Engineer: Which surface of the target does the binder cover?

Analyst: A mostly helical patch with adjoining loops, where charged side chains surround a few aromatic and aliphatic ones. It belongs to an HTH ArsR-type domain-containing protein from the DPANN group. Everything said here about structures and binding comes from computation, not measurement.

Engineer: The binder is a nanobody, and numbering runs sequentially along each chain, without an antibody scheme.

The target, possibly one domain of the protein: MFRKILIVKKEKPRLERDEELQWISNSLGLFNSDRDKERSCYRVFVELVDKKTPLRSDDIAEHSRLSRGTVVFHLNKLMESGLVINVDNKYKLREKRISTIIKKMRKDISQHLKEIEEIAKDFESKL

The starting nanobody: QVQLQESGGGLVQPGGSLRLSCAASGTDLSRGFPGWYRQAPGKERELVASIFGIGGTFYAESVEGRFTISRDNVKNTLYLQMNSLKPEDTAMYYCRDPADDSWGQGTQVTVSS

Predicted starting complex, target first:
């Protein structure tokens, strides 16, 4: 489930494993804020990817040395995009594997595009 | 009190390599988001590369594939291996975690034929 997904088209180069998460994150729009020059959104996301366990916002803030307000702001953006969920005041990836998250995101987007197509056809039939 | 000492800069020809070092005290480089920044004449400082306390990395698009950040947690030292250097890499290089308010003196990298 998502409210807003940003996809940035990037050429798919050969990458070392350490650079793959950065490329995935960039393609998902995590670097698209001019106000986030320190890449705090990416830093918050990486915390959740690495730990693979639910974390409180205070835990993320302590380890990343970001303010709690900054962490919560980015967690909300990550939830809006369908990457992260909140369960009992703890945050975790929507799924254990990033590939599974992307597969589900693809299904969610495809369903919404199908709804848009249906409405477009209905609109055109009334012309 | 945070103290940062950058070293390893110098004059190098295009295509050359340099390895920068940053010794830190008063801050723990195994935590947070320590990284290398650079400032070319007349430009703002920019983040070049970061390494997270948990081992993830970030690289600016302009240096991706050419630079490698690393650290030694025992020595509390941050490194930047710079390969395939270009004239555009000419800048003063600094190490820092954004959570700290201090900058070191930096180390000058000059890439010129």
């Amino acid at each position: 489930m998502f409210r807003k997904i940003l996809i940035v088209k990037k050429e798919k180069p050969r990458l070392e494993r350490d650079e793959e998460l950065q490329w995935i994150s960039n393609s998902l729009g995590l670097f698209n804020s001019d106000r986030d020059k320190e890449r705090s959104c990416y830093r918050v996301f990486v915390e959740l990817v690495d730990k693979k366990t639910p974390l409180r916002s205070d835990d993320i803030a302590e380890h990343s040395r970001l303010s709690r307000g900054t962490v919560v702001f980015h967690l909300n953006k990550l939830m809006e995009s369908g990457l992260v969920i909140n369960v009992d005041n703890k945050y975790k990836l929507r799924e254990k594997r990033i590939s599974t998250i992307i597969k589900k995101m693809r299904k969610d987007i495809s369903q919404h595009l199908k709804e848009i197509e249906e409405i477009a056809k209905d609109f055109e039939s009334k012309l | 009190q945070v103290q940062l000492q950058e070293s390893g800069g110098g004059l190098v020809q295009p295509g050359g390599s340099l390895r920068l070092s940053c010794a830190a005290s008063g801050t723990d480089l195994s935590r947070g988001f320590p990284g290398w920044y650079r400032q070319a004449p007349g430009k703002e400082r920019e983040l070049v590369a970061s390494i997270f306390g948990i081992g993830g990395t970030f690289y600016a698009e302009s240096v991706e594939g050419r630079f490698t950040i690393s650290r030694d947690n025992v020595k509390n030292t941050l490194y930047l291996q710079m390969n395939s250097l270009k004239p555009e890499d000419t800048a003063m290089y600094y190490c820092r975690d954004p959570a700290d308010d201090s900058w070191g003196q930096g180390t000058q990298v000059t890439v010129s034929s």

What does F52L do in CDR2?

Analyst: Computed binding goes down. The binder's Phe52 rests against the target's Tyr42, Arg43 and Val46, all in a helix. With leucine, the model cannot place the binder reliably. Leucine is still hydrophobic, so the loss may come from giving up the broad, flat ring.

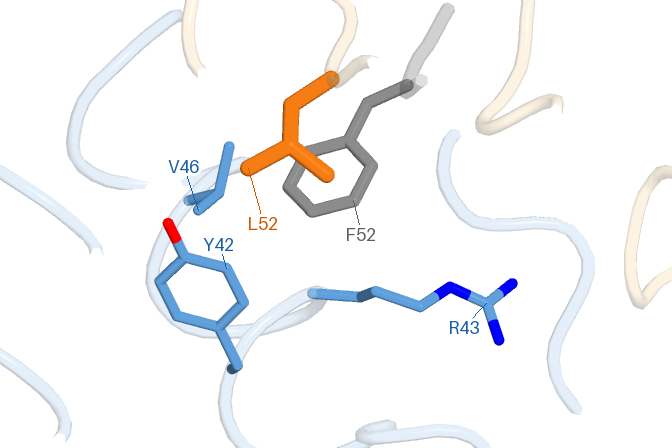
F52L is shown with the old side chain in gray, the new one in orange, and the target's Tyr42, Arg43 and Val46 in blue. Here and below, any dashes link polar atoms that lie close in one sampled model; the discussion ignores those that don't recur across predictions.

Engineer: And F52I at the same position?

Analyst: It is disfavored by the calculation, and the pose is again uncertain. Isoleucine branches closer to the backbone than leucine, but neither shape seems to replace a ring against the target's Tyr42, Arg43 and Val46. The starting design remains the reference, meaning the best so far.

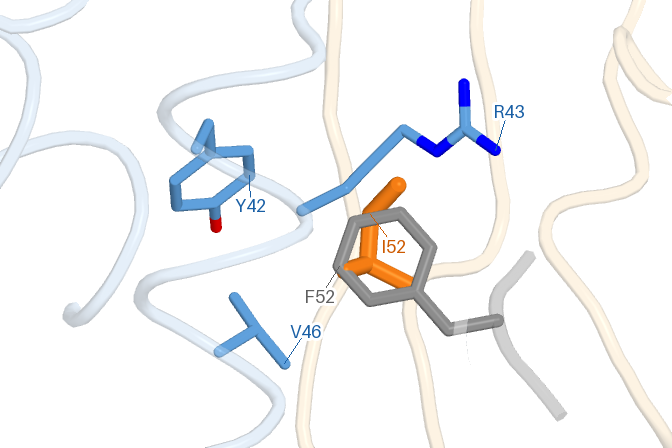
F52I is shown beside the target's Tyr42, Arg43 and Val46.

Engineer: How does D100Y fare in CDR3?

Analyst: This mutation is predicted to be harmful. The binder's Asp100 forms a salt bridge with Arg65 in a target loop, while the tyrosine variant has no dependable pose. Tyrosine can stack against arginine, but here the negative charge appears more useful.

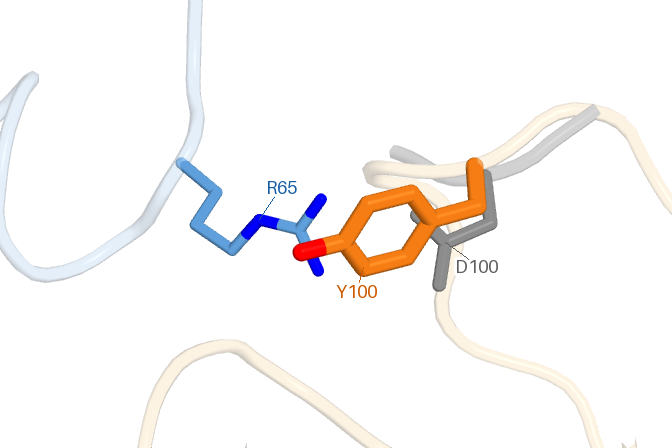
D100Y is shown near the target's Arg65, with the variant laid onto the earlier design's pose.

Engineer: What about F58G in CDR2?

Analyst: The variant is less likely to bind, by the model. The binder's Phe58 nestles among the target's Gln22, Phe31, Arg39 and Tyr42, joining helix and loop surfaces. Glycine has no side chain to fill that space and loosens the backbone, either of which could explain why no convincing complex emerges.

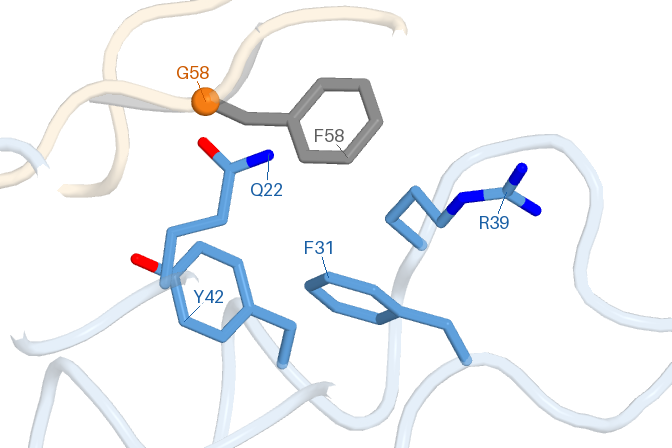
F58G is overlaid on the earlier design's pose, with the target's Gln22, Phe31, Arg39 and Tyr42.

Engineer: What happens with T27W in CDR1?

Analyst: Computed binding goes up sharply, and this becomes the reference. The binder's Thr27 hydrogen-bonds to the target's Arg65, whereas Trp27 has no stable contact with the target. Elsewhere, the binder's Arg31 gains a contact with Arg65. The bulky ring may help shape CDR1, but the contacts do not explain so large a gain.

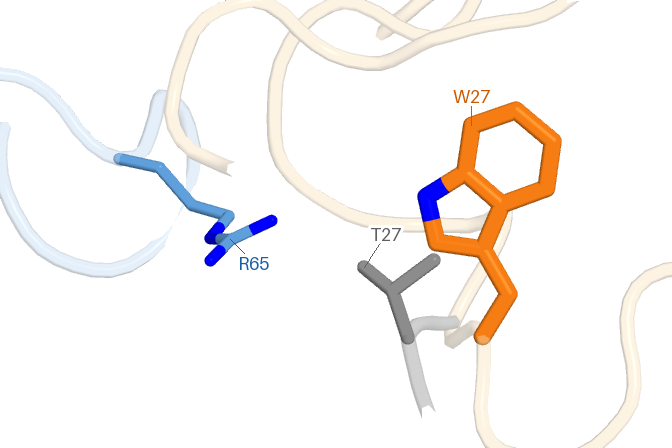
T27W is shown with the target's Arg65.

Engineer: With Trp27 in place, what does A99Q do in CDR3?

Analyst: It is inferior by the score. The binder's Ala99 sits against the target's Arg65, and so does Gln99, so the contacts leave the decline unexplained. Perhaps a longer polar chain costs more to immobilize than a methyl group and gains nothing in return.

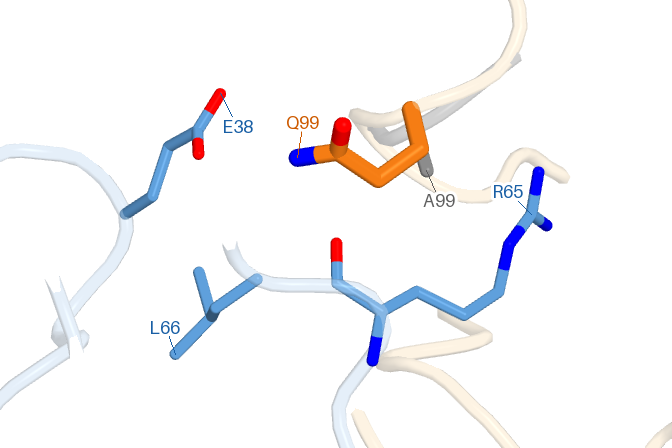
A99Q is shown among the target's Glu38, Arg65 and Leu66.

Engineer: Back in CDR2, how does F58I compare?

Analyst: The calculation strongly disfavors it. The binder's Phe58 ring lies among the target's Gln22, Phe31, Arg39 and Tyr42, but with isoleucine the docking is uncertain. Hydrophobic character alone seems insufficient in a site lined partly by aromatic rings.

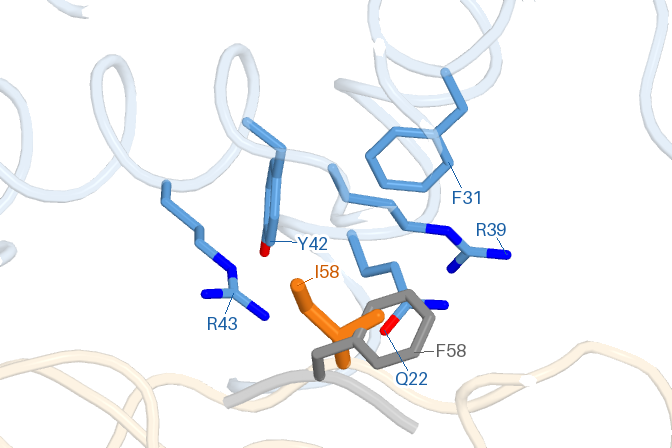
F58I is shown with the target's Gln22, Phe31, Arg39, Tyr42 and Arg43.

Engineer: And I54N in the same loop?

Analyst: Computed binding goes down. In the reference, the binder's Ile54 leans against the target's helical Asp50. Asn54 keeps that contact without adding a hydrogen bond. It may be surrendering nonpolar surface for an amide that finds no partner.

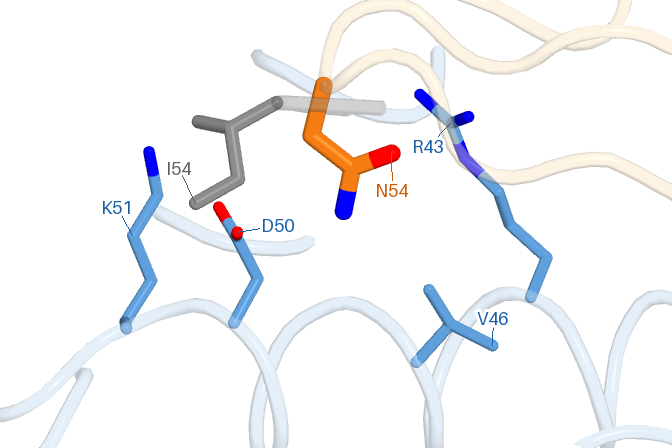
I54N is shown near the target's Arg43, Val46, Asp50 and Lys51.

Engineer: What does F58D give?

Analyst: A design far less likely to bind, by the model. The binder's Phe58 touches the target's Arg39, which might suggest room for an acid, but it also meets Gln22, Phe31 and Tyr42. Aspartate yields no trustworthy pose. Like glycine and isoleucine, it lacks the ring this site appears to need, and burying its charge could add a penalty.

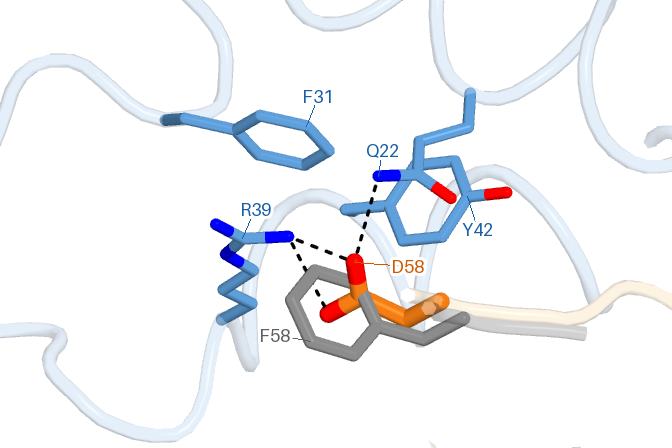
F58D is shown with the target's Gln22, Phe31, Arg39 and Tyr42.

Engineer: How does G32N do in CDR1?

Analyst: It is predicted to be very harmful. The binder's Gly32 makes a backbone-to-backbone hydrogen bond with the target's His63, and with asparagine the model finds no settled arrangement. Such a bond brings the main chains close together, so an added side chain may not fit.

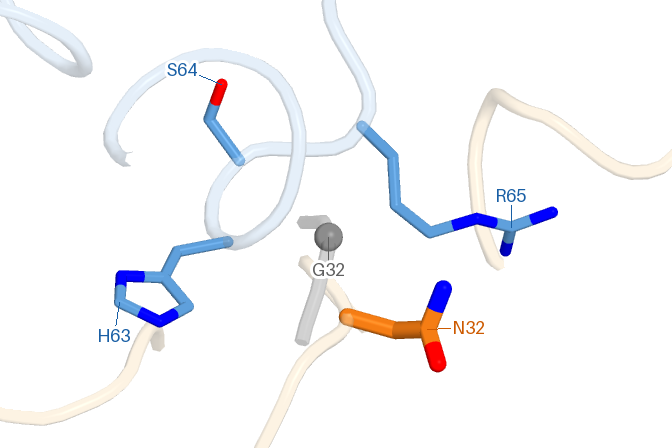
G32N is laid onto the earlier design's pose, beside the target's His63, Ser64 and Arg65.

Engineer: And G32S?

Analyst: That is far inferior by the score as well. Even the small serine leaves the pose in doubt, where glycine pairs with the backbone of the target's His63. Together these variants suggest that the position needs either glycine's minimal size or the backbone angles it readily adopts, so Gly32 stays.

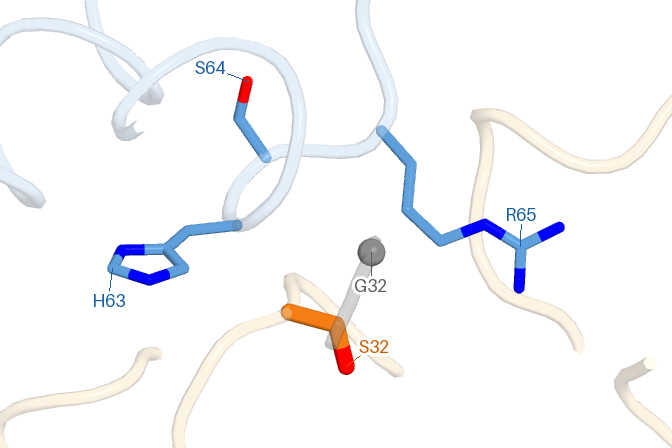
G32S is shown beside the target's His63, Ser64 and Arg65.

Engineer: What is the outcome of I54K in CDR2?

Analyst: The calculation favors it, so Lys54 joins Trp27 in the reference. Like isoleucine, lysine lies against the target's Asp50, and it adds a hydrogen bond to that residue through its own backbone. Unlike asparagine, it offers a long nonpolar stem and a positive tip. Both plausibly suit this acidic spot, although no salt bridge is modelled.

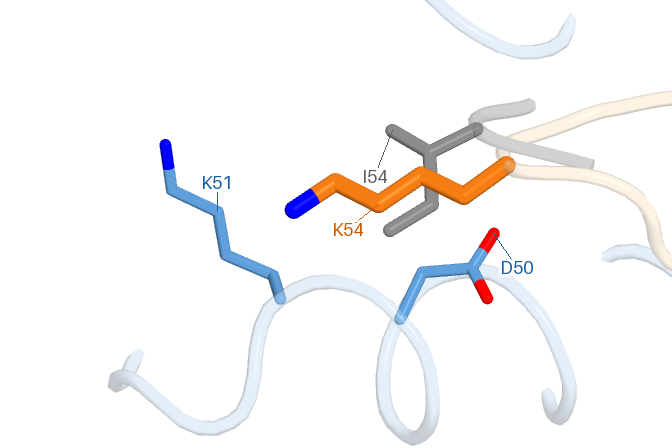
I54K is shown with the target's Asp50 and Lys51.

Engineer: What about F33L in CDR1?

Analyst: Computed binding goes down steeply. The binder's Phe33 rests on the target's Arg43, and Leu33 touches both Arg43 and Ser40. In the framework, the binder's Glu44 gains a salt bridge with the target's Lys37, and its Leu47 meets the target's Glu38. However, hydrogen bonds vanish from the binder's Ser30, Lys54 and Thr57 to the target's His63, Asp50 and Asp18, respectively. The ring may hold the nanobody at an angle that lets CDR1 and CDR2 engage, and the new contacts do not appear to compensate.

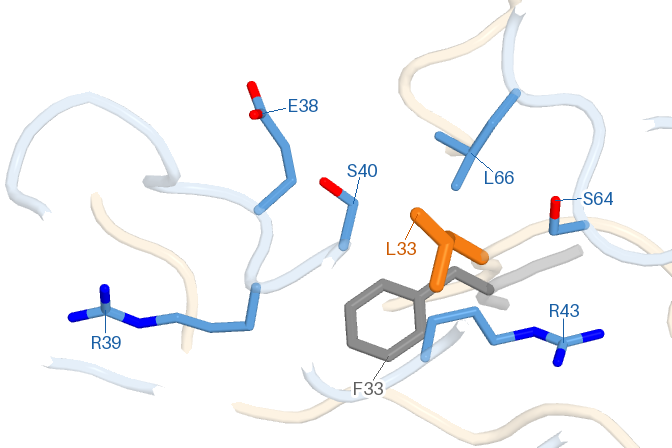
F33L is shown among the target's Glu38, Arg39, Ser40, Arg43, Ser64 and Leu66.

Engineer: How does D97Q fare in CDR3?

Analyst: The model rates it much less likely to bind. The binder's Asp97 forms a salt bridge with the target's Arg65, and the neutral glutamine leaves no reliable pose. As at position 100, an acid seems to matter, even though an amide could still accept a hydrogen bond.

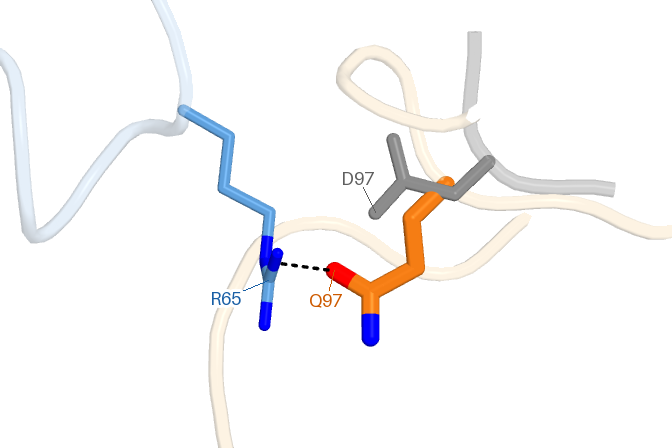
D97Q is shown with the target's Arg65.

Engineer: And R31H in CDR1?

Analyst: It is predicted to be harmless, with about the same result as the reference, which keeps arginine. At this step the binder's Arg31 only grazes the target's Glu62, His63 and Arg65, while His31 settles against His63. One modest contact seems to substitute for another.

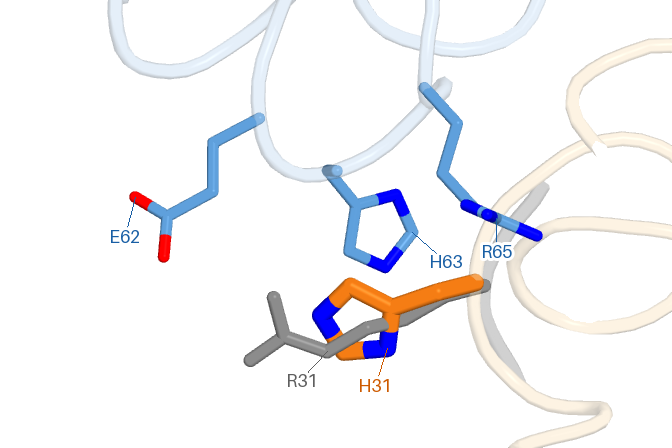
R31H is shown near the target's Glu62, His63 and Arg65.

Engineer: What does G56A do in CDR2?

Analyst: It is superior by the score and becomes the reference. The binder's Gly56 makes no lasting contact with the target, whereas Ala56 reaches the target's Val46. The methyl group probably fills a small hydrophobic gap and may also steady the loop.

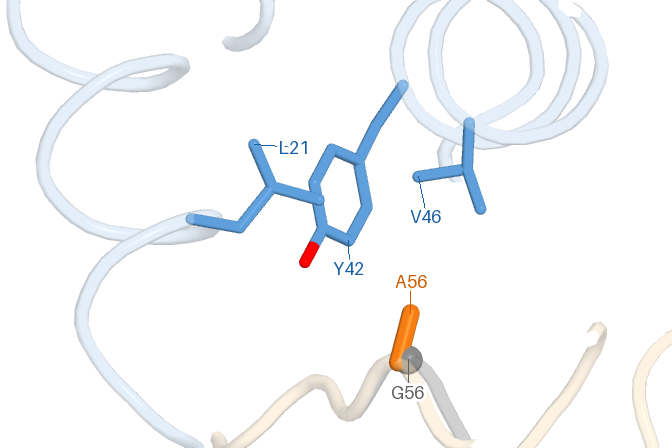
G56A is shown with the target's Leu21, Tyr42 and Val46.

Engineer: Which design is best overall?

Analyst: The one carrying T27W, I54K and G56A. Its computed binding is far above that of the start, and its interface is predicted with confidence.

Its sequence: QVQLQESGGGLVQPGGSLRLSCAASGWDLSRGFPGWYRQAPGKERELVASIFGKGATFYAESVEGRFTISRDNVKNTLYLQMNSLKPEDTAMYYCRDPADDSWGQGTQVTVSS

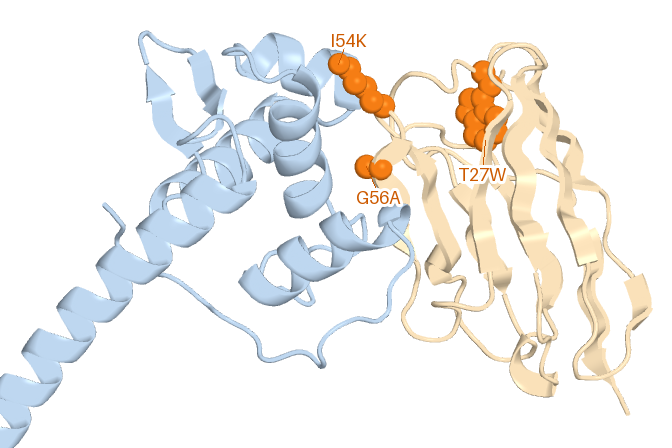
The whole final complex is shown with the target in pale blue, the binder in pale orange, and the side chains that differ from the start as orange spheres.

Engineer: So what does this target want from a binder?

Analyst: The predictions favor aromatic rings on the binder: Phe33 against the target's Arg43, Phe52 against Tyr42, Arg43 and Val46, and Phe58 among Gln22, Phe31, Arg39 and Tyr42. They also favor acids at binder positions 97 and 100 to pair with the target's Arg65, with a small alanine at 99. Glycine at 32 suits the backbone pairing with the target's His63, and the binder's Thr57 and Tyr59 add backbone hydrogen bonds to the target's Tyr42 and Gln22.

Around that core, the calculation prefers lysine at 54 beside the target's Asp50, alanine at 56 against its Val46, and tryptophan at 27, whose benefit appears indirect. Position 31 accepts arginine or histidine. The changes to avoid, on these predictions, are swapping the phenylalanines for nonaromatic residues, neutralizing the CDR3 acids, adding a side chain at 32, and placing asparagine at 54 or glutamine at 99.